User: Which surface of this VOC domain-containing protein does the minibinder cover?

Target: MITALDHVQLAAPPGTEPLLRAFYGDVLQMAEIAKPAPLADTGGCWFAADGGRVRIYLGIEEGFRPTHKAHPGLAVSEIDEFATRLGELGALVVWDETLPPSRRFYTQDPVGNLLEFVESAPQS

Starting binder: MLAFSFKVEGNEFYVWKDGKDTYFSYTDNIEDGVDVSVWTFKGFKKWVLKQLADELESFEEYEVDD

In silico complex, binder last:
């Protein structure tokens, strides 16, 4: 039986690893994790958060084009502070208030992948 | 119009500005460009110059007609 979401695989253009590290590492505050040895030379970079429970894998794809609809949804604490950090770095955030009391916004990474951030309930 | 290009770790990247829209590509062909317009153009340029400063090997800015 399926027990959890293990990771999300995203794609990016050749050579963009420094851009991805600057965004996922520095902006999103995710930790880069080592790729398994059989994959060490395949390009791309892997990131984790929440003690390793959240994993995003960025793989290199020739001719990469992001989709308009497919995207990960990521739960975040302190969503207003999180959105403010993105805005200070120049990314616009697009709030979606159609599903109250749920709070969420969309943005893009620097290679055009759509990302959704949803306010996590601290305890309900 | 092509607005600037930059080089990081031996790879060159290209950024176009089209009105309010911003496109990013790993080739010099705008048809390969992907829409990153959630970023403002000024914000994307600032992010490249500040967050990639230590890795940036070149940065070339082009004249863009209004």
């Amino acid at each position: 039986m399926i027990t959890a979401l293990d990771h999300v695989q995203l794609a990016a253009p050749p050579g963009t690893e420094p851009l991805l590290r600057a965004f996922y590492g520095d902006v999103l505050q995710m930790a880069e994790i080592a790729k398994p040895a059989p994959l060490a030379d395949t390009g791309g970079c892997w990131f984790a958060a929440d003690g390793g429970r959240v994993r995003i894998y960025l793989g290199i794809e020739e001719g990469f084009r992001p989709t308009h609809k497919a995207h990960p949804g990521l739960a975040v604490s302190e969503i207003d502070e999180f959105a403010t950090r993105l805005g200070e770095l120049g990314a616009l955030v697009v709030w979606d208030e159609t599903l109250p009391p749920s709070r969420r916004f969309y943005t893009q990474d620097p290679v055009g992948n759509l990302l959704e951030f949803v306010e996590s309930a601290p305890q309900s | 119009m092509l607005a600037f290009s930059f080089k990081v770790e031996g790879n060159e990247f290209y950024v176009w500005k089209d009105g309010k829209d911003t496109y990013f590509s790993y080739t010099d062909n705008i048809e390969d460009g992907v829409d990153v317009s959630v970023w403002t153009f000024k914000g994307f340029k600032k992010w490249v110059l500040k967050q990639l400063a230590d890795e940036l090997e070149s940065f070339e800015e082009y004249e863009v007609d209004d």

Model: It covers a largely nonpolar helical patch around target P18, L19 and F23, the neighboring Q108 to V111 stretch, and loops around R65 and L92. All structures and binding outcomes here are computed, with no measurements behind them.

User: Binder F24 touches target T16, L19 and V111, and binder L52 touches target L19. Could F to R at position 24 with L to K at position 52 boost binding?

Model: No, predicted binding drops sharply, and no reliable pose emerges. Two positive charges probably suit this nonpolar patch poorly.

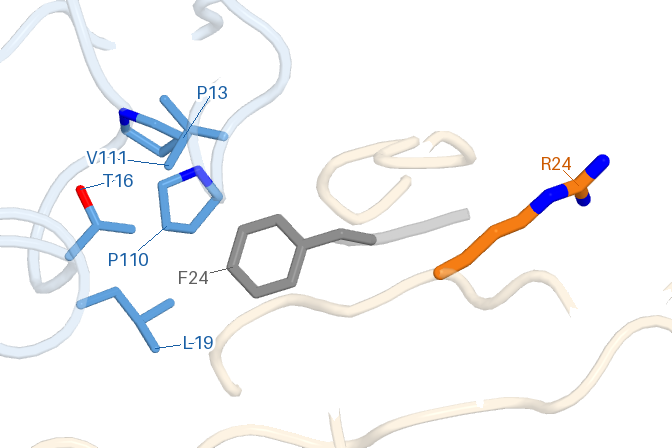
F to R at position 24 is shown near target T16, L19 and V111, with the old side chain gray, the new orange and target residues blue. In every panel, a dashed line is a polar contact in that particular model; the text counts only contacts that most of the models share.

User: Binder F13 contacts target G15, T16 and L19, while binder V38 lies against target L92, T107 and Q108. Describe the effect of F to M at position 13 with V to F at position 38.

Model: Predicted affinity falls steeply, leaving the binder's placement uncertain. Losing the ring at 13 may matter, but neither change is tested alone.

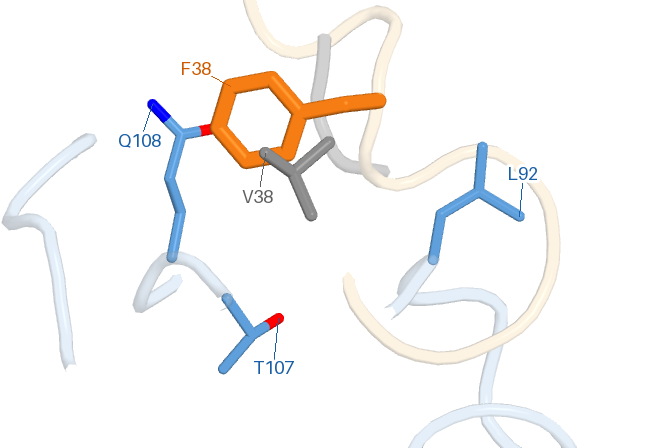
V to F at position 38 is overlaid on the parent pose beside target L92, T107 and Q108.

User: Binder V34 rests on target R65 and P66, and binder L52 on target L19. Is V to M at position 34 with L to M at position 52 a downgrade?

Model: Yes, a large predicted downgrade, without a dependable pose. Flexible methionines may fit less snugly than the branched residues.

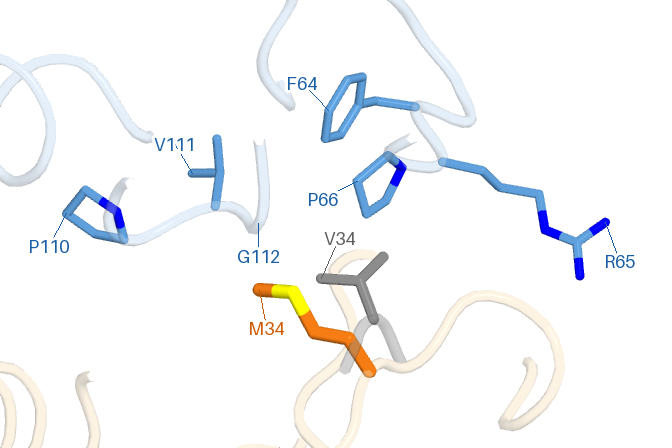
V to M at position 34 is shown with target R65 and P66.

User: Binder E9 touches target P18, and binder F24 spans target T16, L19 and V111. Where does E to K at position 9 with F to Y at position 24 land?

Model: Far below the parent sequence in predicted binding. Binder K9 still touches target P18, but binder Y24 keeps only target V111. Binder F6 and F13 lose target L19 and G15, respectively, suggesting that the added hydroxyl disturbs the aromatic cluster.

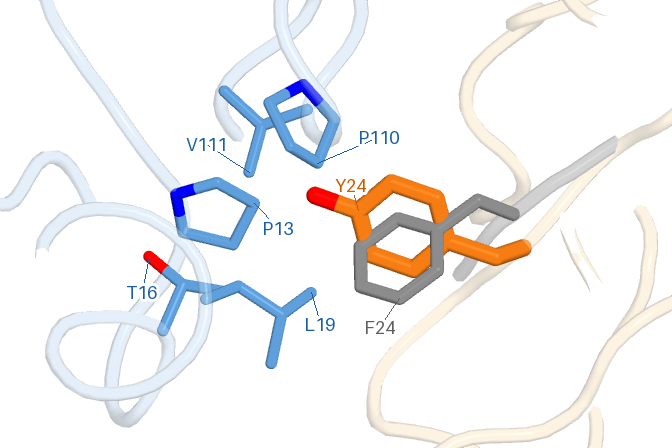
F to Y at position 24 is shown with target T16, L19 and V111.

User: Binder V8 contacts target P18, while binder Q51 grazes target A22, D26 and L89. Will V to A at position 8 with Q to P at position 51 strengthen engagement?

Model: No, predicted binding is much weaker, with no trustworthy pose. Proline may disrupt the binder's helix, and alanine offers less packing surface.

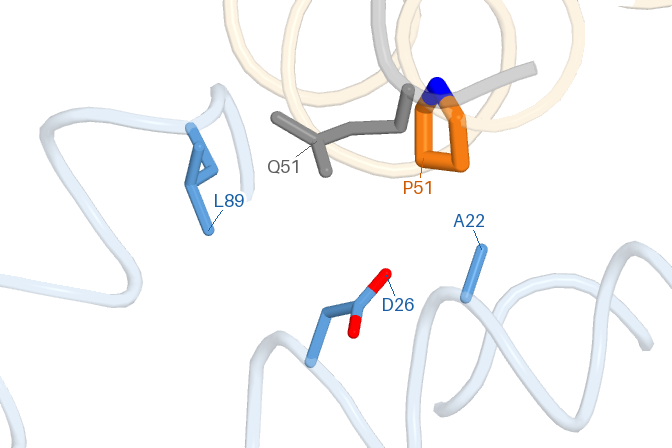
Q to P at position 51 is overlaid on the parent pose near target A22, D26 and L89.

User: Binder E31 hydrogen-bonds through its backbone to target R65, and binder W47 contacts target L19, A22, F23 and P110. Could E to D at position 31 with W to F at position 47 boost binding?

Model: Yes, predicted binding improves, and this variant becomes the parent sequence. Both positions keep their contacts, and binder F47 and Q51 now reach target V27. The smaller ring may let the binder's helix settle better, though its share of the gain is unknown.

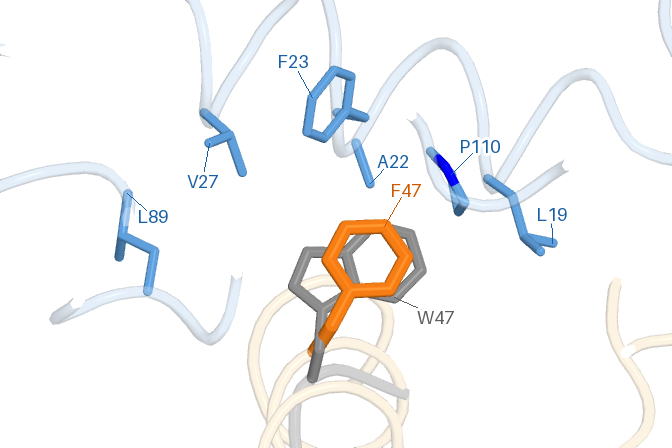
W to F at position 47 is shown with target L19, F23, V27 and P110.

User: Binder V36 skims target Q108 and P110 to G112, while binder F47 sits between the target's helix and P110. Describe the effect of V to A at position 36 with F to W at position 47.

Model: Predicted affinity falls greatly, and no clear pose remains. The starting binder docks with tryptophan, so trimming valine may contribute, although its light contacts don't explain why.

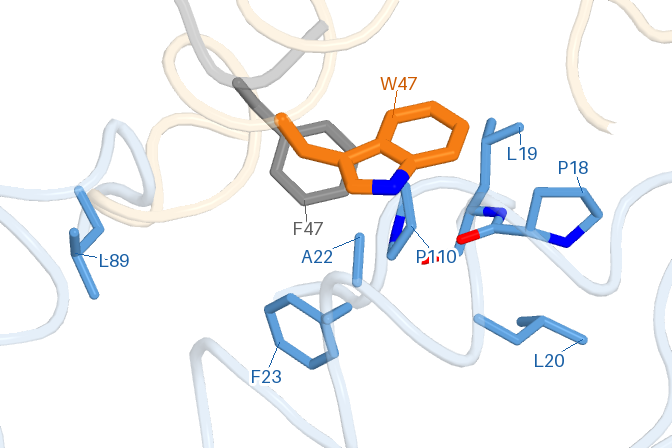
F to W at position 47 is overlaid on the parent pose near target L19, F23 and P110.

User: Binder E9 and F44 touch target P18 and P110, respectively. Is E to N at position 9 with F to I at position 44 a downgrade?

Model: Yes, a predicted downgrade. Binder N9 only brushes target P18, and binder I44 scarcely reaches target G90 and P110. The shorter side chains probably cover the prolines less well.

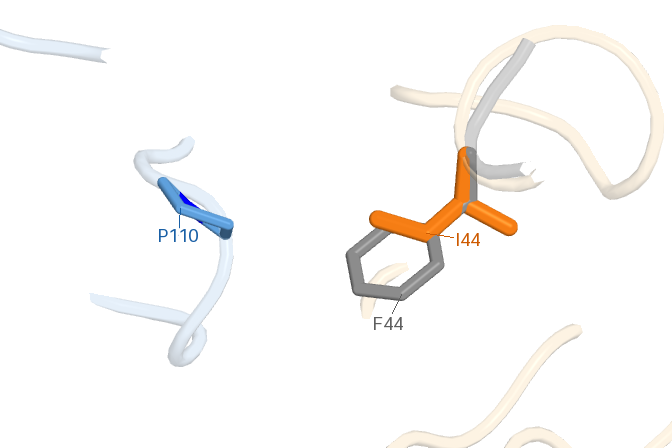
F to I at position 44 is shown with target P110.

User: Binder D32 grazes target R65, and binder L52 now contacts target P18, L19 and A22. Where does D to K at position 32 with L to I at position 52 land?

Model: Below the parent sequence, by prediction. Binder I52 keeps only target L19. Binder W39 gains packing against target Q108, but binder F13 and F47 lose target L19 and V27, respectively. Isoleucine's branching near the backbone may shift the helix.

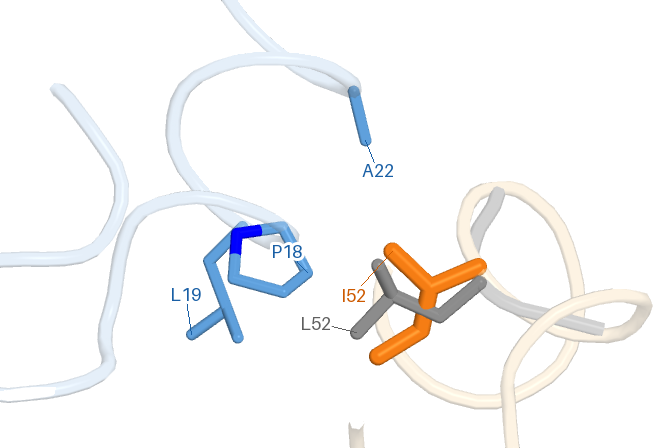
L to I at position 52 is shown with target P18, L19 and A22.

User: Binder G33 hydrogen-bonds through its backbone to target R65, and binder F44 rests on target P110. Will G to A at position 33 with F to Y at position 44 strengthen engagement?

Model: Yes, predicted binding is stronger, making this the parent sequence. Both contacts persist, and binder Y44 adds a hydrogen bond to the backbone of target P110. That bond may anchor the ring, while alanine may steady the loop.

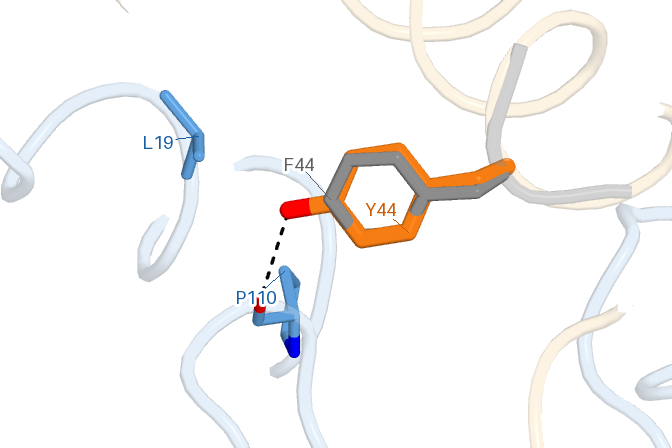
F to Y at position 44 is shown with target L19 and P110.

User: Binder V36 lightly touches the target around P110, and binder L52 covers target P18, L19 and A22. Could V to I at position 36 with L to A at position 52 boost binding?

Model: No, a large loss is predicted. Binder I36 remains peripheral and A52 makes no lasting contact. Target L19 gains binder F47 but loses binder F13, and target V27 loses binder Q51. Alanine is probably too short for this patch.

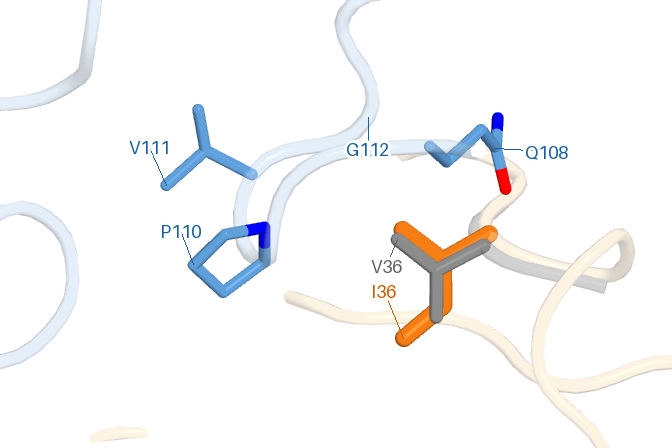
V to I at position 36 is shown with target Q108, P110, V111 and G112.

User: Binder F6 contacts target L19, and binder N11 brushes target G15. Describe the effect of F to L at position 6 with N to L at position 11.

Model: Predicted affinity plunges, with no reliable pose. These strand changes may alter the binder's sheet or its coverage of target L19.

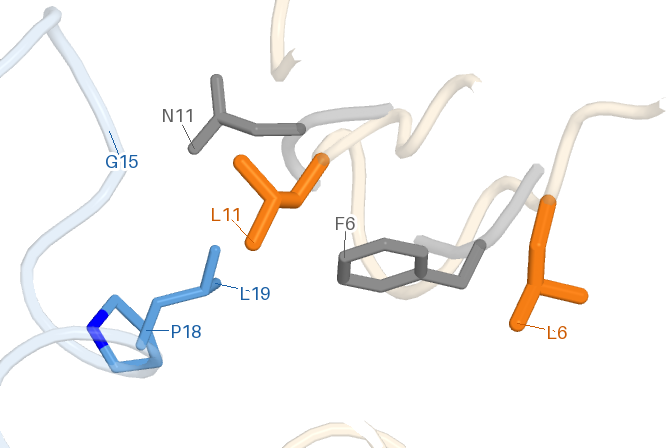
F to L at position 6 and N to L at position 11 are overlaid on the parent pose near target G15, P18 and L19.

User: Binder G43 grazes target L89 and G90, while binder F47 contacts target A22, F23, V27 and P110. Is G to Y at position 43 with F to I at position 47 a downgrade?

Model: Yes, a severe predicted downgrade, with placement unresolved. Tyrosine may crowd the interface, and isoleucine may fail to fill the ring's space.

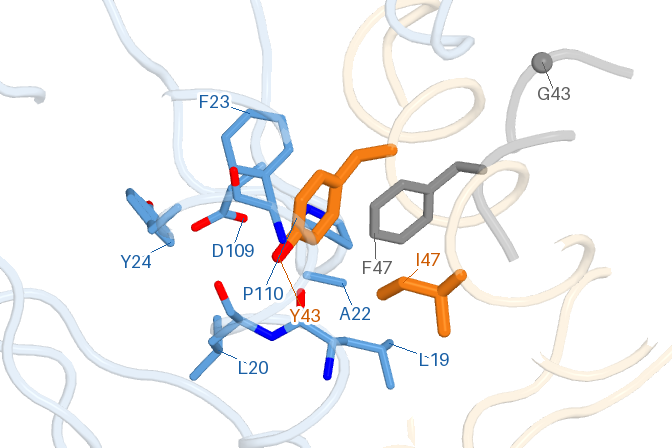
G to Y at position 43 and F to I at position 47 are overlaid on the parent pose near target A22, F23 and P110.

User: Binder V38 contacts target L92, T107 and Q108, and binder Y44 hydrogen-bonds to target P110. Where does V to Y at position 38 with Y to F at position 44 land?

Model: About on par in predicted binding, so the parent sequence stays. Binder Y38 lies against target V94, Y106, T107, Q108 and L114, and the backbones of binder Y38 and T40 pair with target L92 and G90. These gains may offset the hydrogen bond lost at 44.

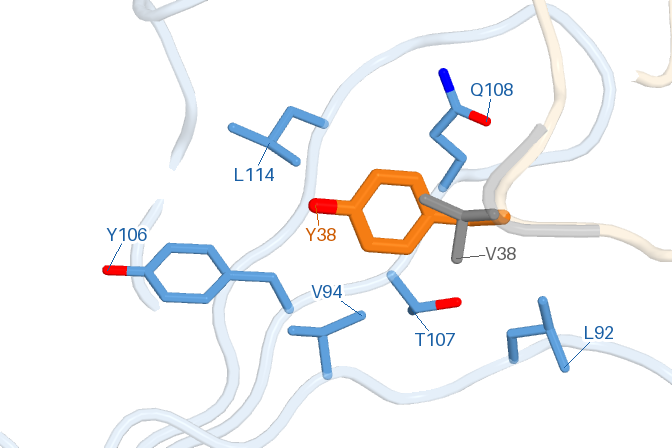
V to Y at position 38 is shown with target L92, V94, Y106 and L114.

User: Binder Y44 bonds to target P110, and binder L52 covers target P18, L19 and A22. Will Y to D at position 44 with L to E at position 52 strengthen engagement?

Model: No, predicted binding is far weaker, without a credible pose. Burying carboxylates against these nonpolar residues is probably costly.

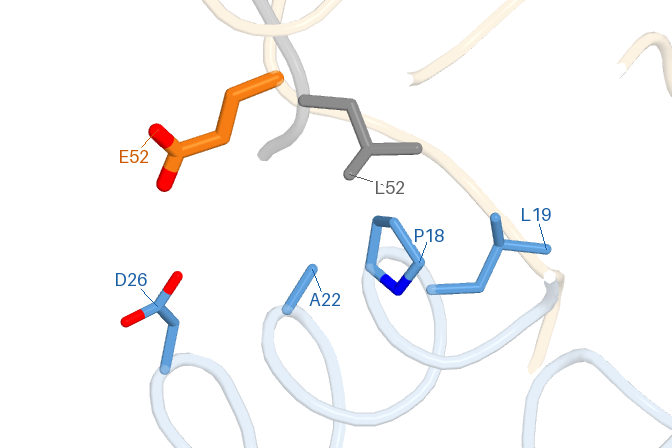
L to E at position 52 is overlaid on the parent pose near target P18, L19, A22 and D26.

User: Binder A33's backbone bonds to target R65, and binder T40 touches target L92. Could A to E at position 33 with T to L at position 40 boost binding?

Model: No, predicted binding declines. Binder L40 retains target L92, but binder E33 has no stable contact. Binder D35 loses its bond to target Q108, and binder V38 and W39 lose target T107 and P110. The loop may shift, outweighing new contacts from binder N11 and Y26 to target G15 and F64.

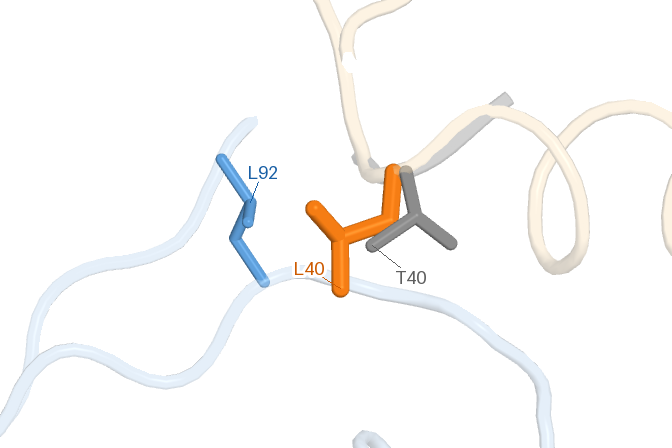
T to L at position 40 is shown with target L92.

User: Which design comes out best?

Model: The variant carrying D31, A33, Y44 and F47 is predicted to bind far better than the start: MLAFSFKVEGNEFYVWKDGKDTYFSYTDNIDDAVDVSVWTFKGYKKFVLKQLADELESFEEYEVDD

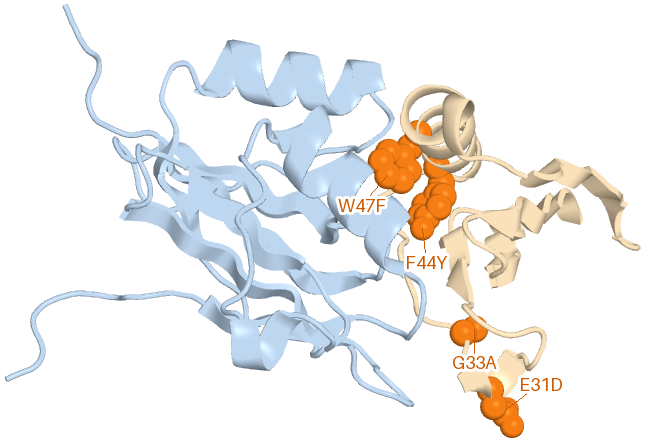
The final complex shows the target in pale blue, the binder in pale orange and side chains that differ from the start as orange spheres.

User: What does this target want from a binder?

Model: The predictions favor nonpolar coverage of the target's T16 to V27 helical patch by binder F6, F13, F24, F47 and L52. They favor an aromatic ring at binder 44, especially tyrosine, which can both cover target P110 and bond to its backbone.

In the binder's loop, D31 and a small residue at 33 offer backbone bonds to target R65, while V38 and W39 hold the region around target Q108. Tyrosine also appears to fit at 38; position 39 is never varied.

The predictions disfavor variants with charge at binder 24, 44 or 52, a hydroxyl at 24, proline in the helix, or replacements for L52. Because the changes come in pairs, each single-position preference remains an inference.